User: The target is an XRE family transcriptional regulator, with this sequence: MAEVRVKLLEVMAKKRIRYVRDLAKMTNLSPTVLYDLVNDKKRSIRLDTIARLCEALDCEIEELIEIKKDNKV
The starting binder is a nanobody, numbered straight along its chain: QVQLQESGGGLVQAGGSLRLSCAASGSSEEPDYEGWYRQAPGKEREFVAAIYRGGSTYYADSVKGRFTISRDNAKNTVYLQMNSLKPEDTAVYYCAVFFRTDYGAFYWGQGTQVTVSS

The predicted pose of the binder on its target:
Amino acid sequence: MAEVRVKLLEVMAKKRIRYVRDLAKMTNLSPTVLYDLVNDKKRSIRLDTIARLCEALDCEIEELIEIKKDNKV
Amino acid sequence: QVQLQESGGGLVQAGGSLRLSCAASGSSEEPDYEGWYRQAPGKEREFVAAIYRGGSTYYADSVKGRFTISRDNAKNTVYLQMNSLKPEDTAVYYCAVFFRTDYGAFYWGQGTQVTVSS
């Protein structure tokens, strides 16, 4: 079925965000939550966390979240 | 402390190939993420390719099937093999490396110029 990927590291790299602790300040999220999200195996994320990340990173949800649909629709 | 050395750029004819290298020094740990980004004059930086710890790879749609990212952990070096190059691929290519240890931080190289002539 469809797969979901959180692209946090890719967006941070694009936006030149060097430190996770700086992103934590920008989003008012704990560093622990952010460290969990830098794993490309993460498959869940709270909707309010998405909103905080997109606002702080000035990105659209499509830049942060990738959904890869199965060819067998 | 961590330093990145990019190499392999240059001038090449359309349809040709180049292999970029990004060697990291100042750390013996495997990074969680290594990526290539590019920026052409007057354009925004764009994602090209990434490899995560564990070997998962991802590519921008514009380079899928033409570019391959790989890593040699023994040399602490990531490679970007670029085949079937087009004038649109002309840009400065930057590597980015993320280490979870030591505060979770990114490091970037200074960039290597790739120029593809028609």
Every structure here, and every gain, loss or tie in binding, is a computed estimate, not a measurement. The first mutation is Y52->H, in CDR2, where Y52 packs against the target's D40. After it, is the predicted binding to the target going down?

Model: Yes, it is predicted to go down, so the parent keeps Y52. H52 still rests against D40, but contacts nearby thin out: the binder's Y33 and Y37 lose hold of E10, and S56 loses its hydrogen bond to K41. Histidine's smaller ring probably supports this region less well.

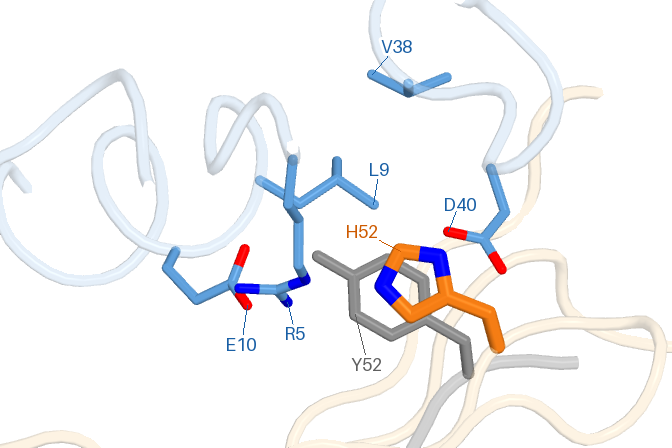
Y52->H, with the old side chain in gray, the new one in orange and target residues R5, L9, E10, V38 and D40 in blue. Each close-up shows one of several predicted models, with close polar atoms joined by dashes; the discussion ignores those that don't recur across predictions.

User: Next is Y33->L in CDR1. Y33 packs on the target's L9 and E10. Is this variant predicted to strengthen or weaken binding?

Model: Predicted to weaken it, and Y33 stays. The model gives no trustworthy placement for this variant, so its new contacts can't be read. Leucine is greasy enough for L9 but has no aromatic ring or hydroxyl, which is a likely reason for the loss.

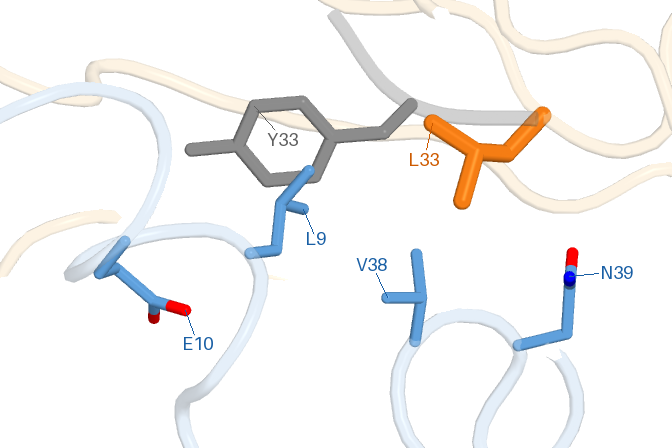
Y33->L, drawn with target residues L9, E10, V38 and N39.

User: F98 in CDR3 sits against L9 and V20 of the target. What is your best estimate: does F98->I strengthen, weaken or preserve binding?

Model: Weakens, by this estimate, and by a large margin. The parent keeps F98. The modelled pose is again too uncertain to read contacts from. Isoleucine is also hydrophobic, so the problem is probably the lost size and flat shape of the aromatic ring.

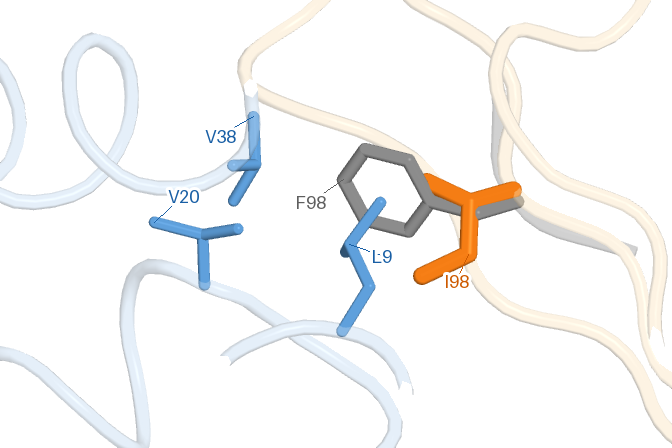
F98->I, laid onto the parent's pose, with target residues L9, V20 and V38.

User: Back to Y33, which touches L9 and E10, this time as Y33->R. In terms of predicted binding, is it an improvement or a regression over the parent?

Model: A regression, and a large one, so Y33 remains. No dependable pose comes out. Arginine could in principle attract the acidic E10, but it would also put a charge beside greasy L9. With leucine predicted to be worse too, the tyrosine ring seems to matter here.

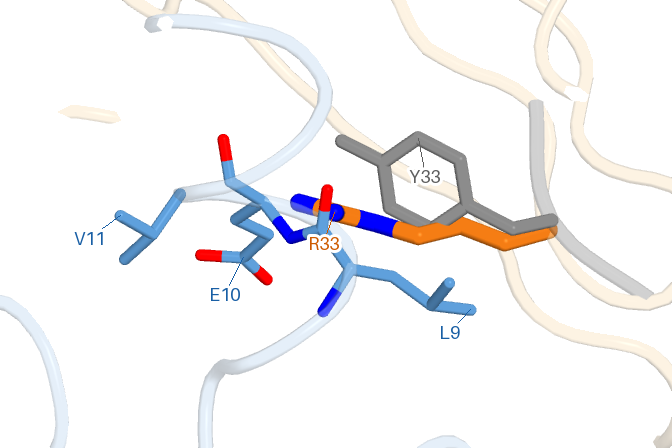
Y33->R, laid onto the parent's pose, with target residues L9, E10 and V11.

User: Now A105->S in CDR3, where A105 packs on the target's Y19. After this mutation, does the predicted binding go down?

Model: No, it is predicted to go up, and S105 joins the parent. The listed contact is unchanged, since S105 still packs on Y19. A small polar group may suit this spot better than a methyl, but the contacts don't show why.

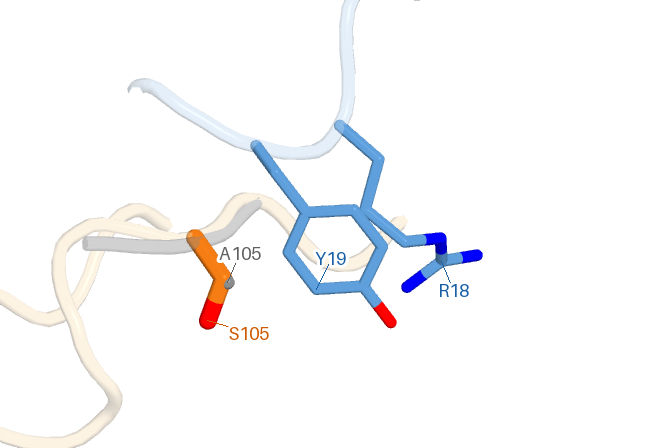
A105->S, drawn with target residues R18 and Y19.

User: At the same position, take S105->R. S105 touches only Y19. Is the variant predicted to strengthen or weaken binding?

Model: Predicted to strengthen it, so R105 is carried forward. R105 still packs on Y19, now with a much longer side chain. It also comes close to the target's R18, and two positive charges should repel. The added reach may outweigh that, but this is a guess.

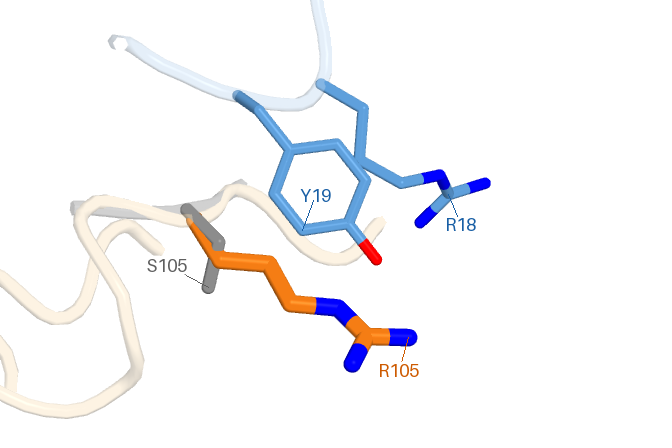
S105->R, drawn with target residues R18 and Y19.

User: A96 lies at the start of CDR3 and only grazes the target's A13. Would A96->G strengthen, weaken or preserve binding, by your best estimate?

Model: Weakens, by this estimate, and A96 stays. G96 has no steady contact with the target. Y52 gains contacts with L9 and E10, but Y37 loses packing on E10, and R45 and W108 lose hydrogen bonds to the backbone of K14 and A13. Glycine's extra flexibility may unsettle the loop.

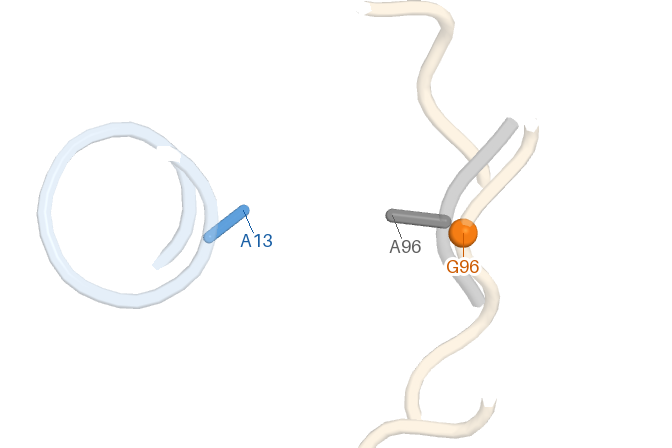
A96->G, drawn with target residue A13.

User: F98 again, packed on L9 and V20, now as F98->L. Is this design a predicted improvement or a regression over the parent?

Model: A regression, again large, so F98 is kept. The pose can't be trusted in detail. Leucine and isoleucine are both greasy and both fail by a wide margin in the predictions, which suggests that hydrophobicity alone is not enough and that the ring itself counts.

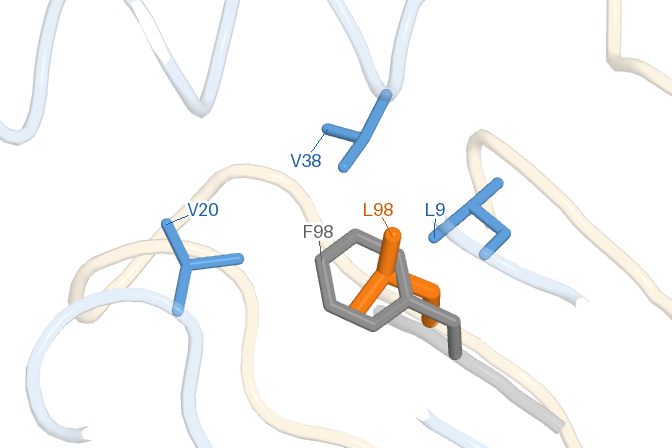
F98->L, drawn with target residues L9, V20 and V38.

User: R105 packs on Y19, with its charge near that of R18. If it becomes R105->Q, which removes the charge, does predicted binding go down?

Model: Yes, it is predicted to go down, and R105 stays. This happens even though Q105 hydrogen-bonds to R18 and packs on both R18 and Y19. Elsewhere, Y37 loses packing on E10 and G104 loses a backbone hydrogen bond to Y35. Arginine's length or charge seems useful here, though the local contacts don't explain it.

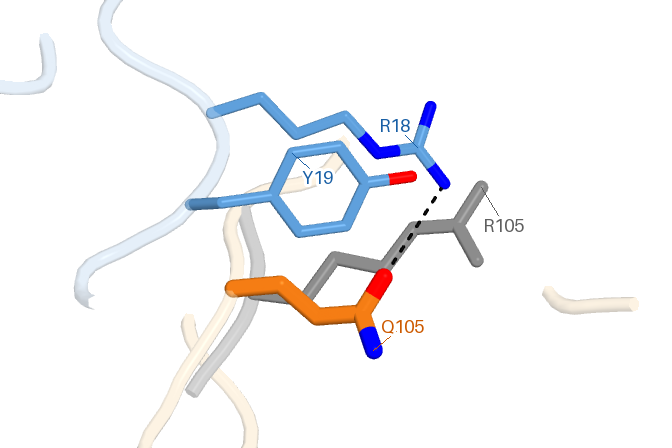
R105->Q, drawn with target residues R18 and Y19.

User: E34 in CDR1 has no steady contact with the target. Is E34->A predicted to strengthen or weaken binding?

Model: Neither; predicted binding stays about the same, and the parent keeps E34. A34 makes no steady contact either. A side chain that doesn't reach the target probably has little direct influence on binding.

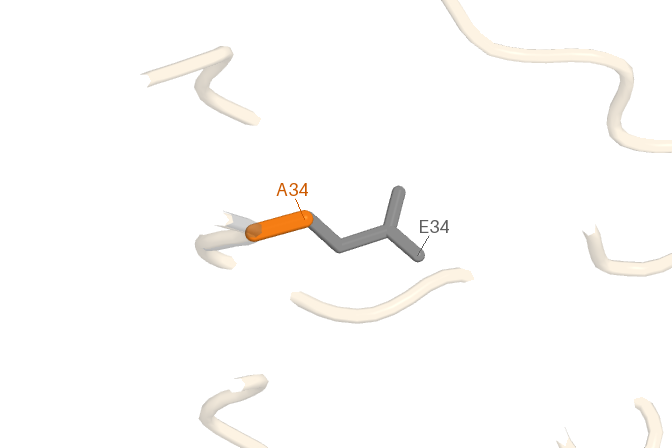
E34->A, with no target residue close enough to be drawn.

User: Y52 packs on the acidic D40. What is your best estimate for Y52->K: stronger, weaker or preserved binding?

Model: Weaker, by this estimate, and by a large margin, so Y52 stays. K52 does form a salt bridge with D40, but Y33 loses E10, Y37 loses K14 and S56 loses its hydrogen bond to D40. Histidine is predicted to be worse here as well, so the full tyrosine side chain appears to be worth more than a charge pair.

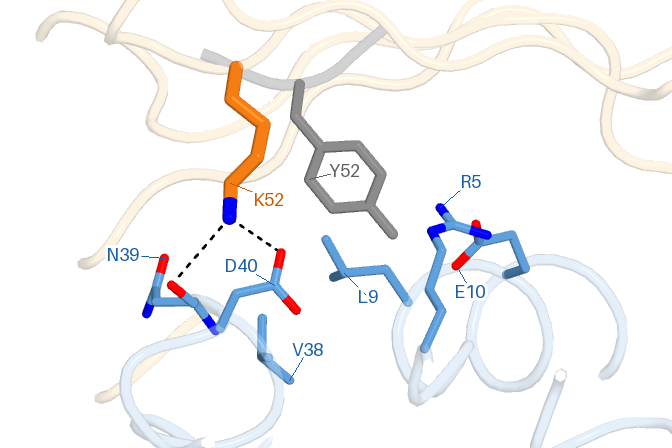
Y52->K, drawn with target residues R5, L9, E10, V38, N39 and D40.

User: R100 in CDR3 packs on Y35 and hydrogen-bonds to its backbone. In terms of predicted binding, is R100->E an improvement or a regression?

Model: A regression, so R100 is retained. E100 turns to N39, packing on it and hydrogen-bonding to it, while the Y35 contacts disappear. Y52 and S56 also lose their contacts with D40. The shorter, oppositely charged side chain probably can't replace what arginine does here.

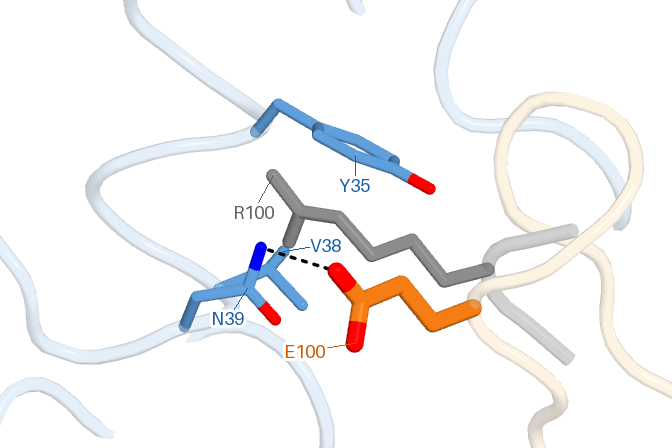
R100->E, drawn with target residues Y35, V38 and N39.

User: Y58 in CDR2 packs on R5 and D40 and hydrogen-bonds to D40. After Y58->E, is the predicted binding going down?

Model: Yes, it is predicted to go far down, and Y58 remains. No reliable pose emerges. Glutamate might have paired with R5, but it gives up the aromatic ring and brings a negative charge towards D40, which likely repels it.

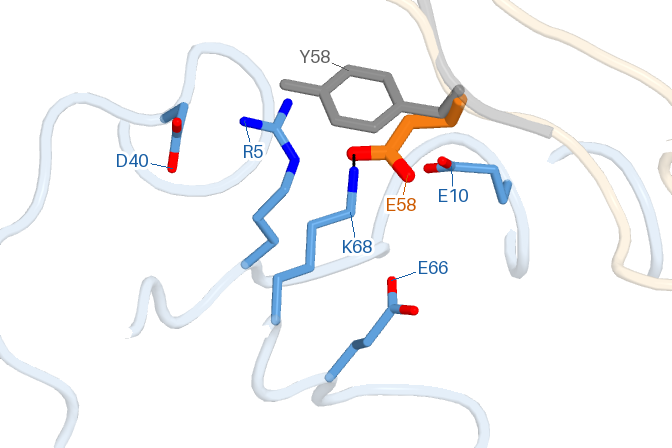
Y58->E, drawn with target residues R5, E10, D40, E66 and K68.

User: Here is R105->W, a large aromatic in place of the arginine that packs on Y19 near R18. Is it predicted to strengthen or weaken binding?

Model: Predicted to weaken it, so R105 stays. W105 still packs on Y19, and F98 gains contact with V38, but R45 loses its hydrogen bond to the backbone of K14 and G104 loses one to Y35. Bulk alone doesn't seem to replace arginine here.

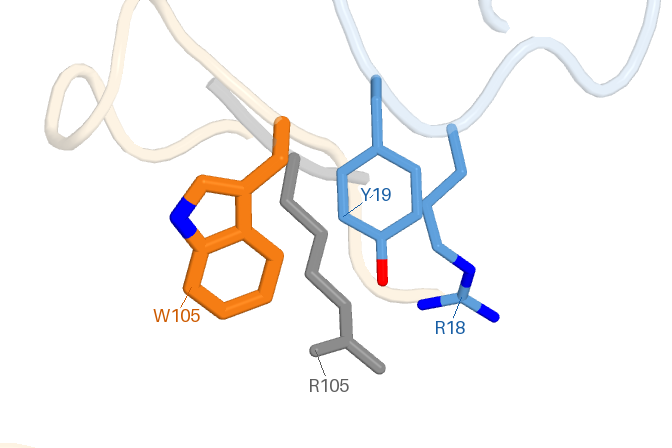
R105->W, drawn with target residues R18 and Y19.

User: G104 in CDR3 has no side chain and reaches V20 and Y35 through backbone hydrogen bonds. By your best estimate, does G104->Y strengthen, weaken or preserve binding?

Model: Strengthens, by this estimate, and Y104 enters the parent. It keeps the backbone bond to V20, packs on V20, Y35, V38 and N39, and hydrogen-bonds to N39. F98 also gains V38, though Y52 and S56 let go of D40. The likely reason is that an aromatic side chain with a hydroxyl now covers a surface that glycine left bare.

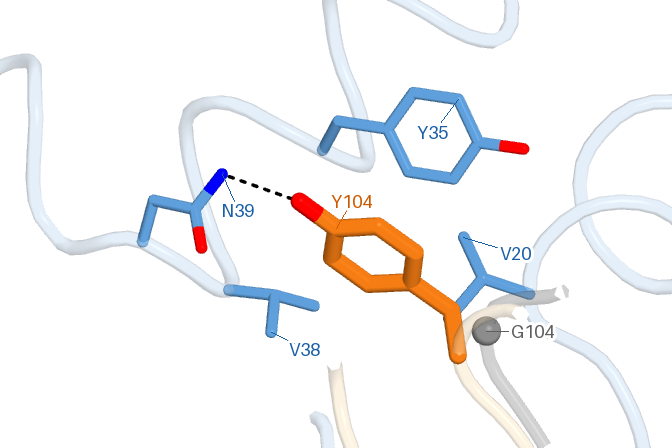
G104->Y, drawn with target residues V20, Y35, V38 and N39.

User: Its neighbour Y103 packs on the target's Y19. Is Y103->G a predicted improvement or a regression over the parent?

Model: Neither; it is predicted to perform on par, and the parent keeps Y103. G103 only skims Y19 and R21, while Y52 gains a hydrogen bond to R5. The Y103 ring probably contributes little that its surroundings can't make up.

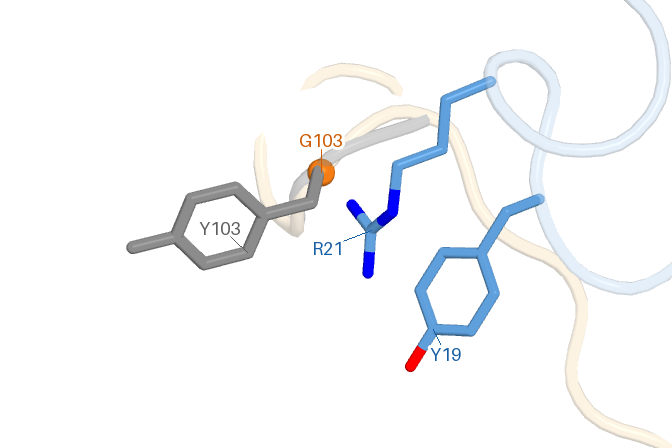
Y103->G, drawn with target residues Y19 and R21.

User: Which design is the best overall, and how does it compare with the start?

Model: The best is the parent carrying R105 and Y104, two changes from the starting nanobody. It is predicted to bind far better than the start, and its modelled interface is a confident one. Its sequence is: QVQLQESGGGLVQAGGSLRLSCAASGSSEEPDYEGWYRQAPGKEREFVAAIYRGGSTYYADSVKGRFTISRDNAKNTVYLQMNSLKPEDTAVYYCAVFFRTDYYRFYWGQGTQVTVSS

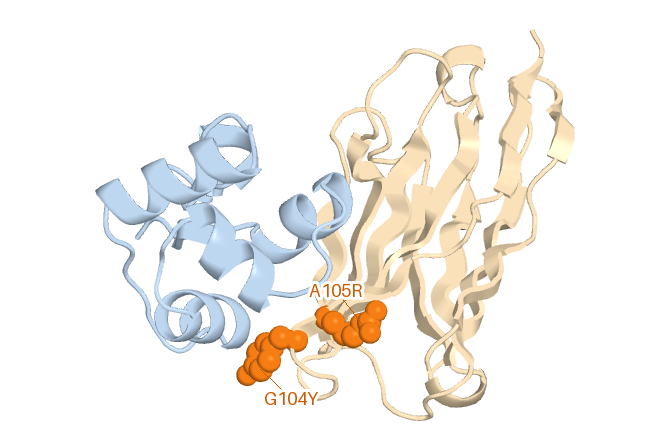
The whole complex, with the target in pale blue, the binder in pale orange and the changed side chains, R105 and Y104, as orange spheres.

User: So what does this target want from a binder?

Model: The predictions favor aromatic side chains over its greasy patch. F98 covers L9, V20 and V38, and neither leucine nor isoleucine replaces it. Y33 sits on L9 and E10, where leucine and arginine both lose. In CDR2, tyrosine is favored at 52 and 58: a salt bridge to D40 doesn't rescue K52, and an acid at 58 fares badly.

At 104, a tyrosine that can both pack and hydrogen-bond near N39 is favored over glycine. At 105, arginine is predicted to beat alanine, serine, glutamine and tryptophan, despite the nearby R18, for reasons the contacts leave open. R100 is favored over glutamate, and A96 over glycine. Positions 34 and 103 look tolerant of the one change tried at each.

F106 and the framework residues Y37, R45, F47 and W108 also touch the target in the model, but no mutation tests them. The main things to avoid are trading a buried ring for an aliphatic chain, and counting on one new charge pair or hydrogen bond to pay for lost packing.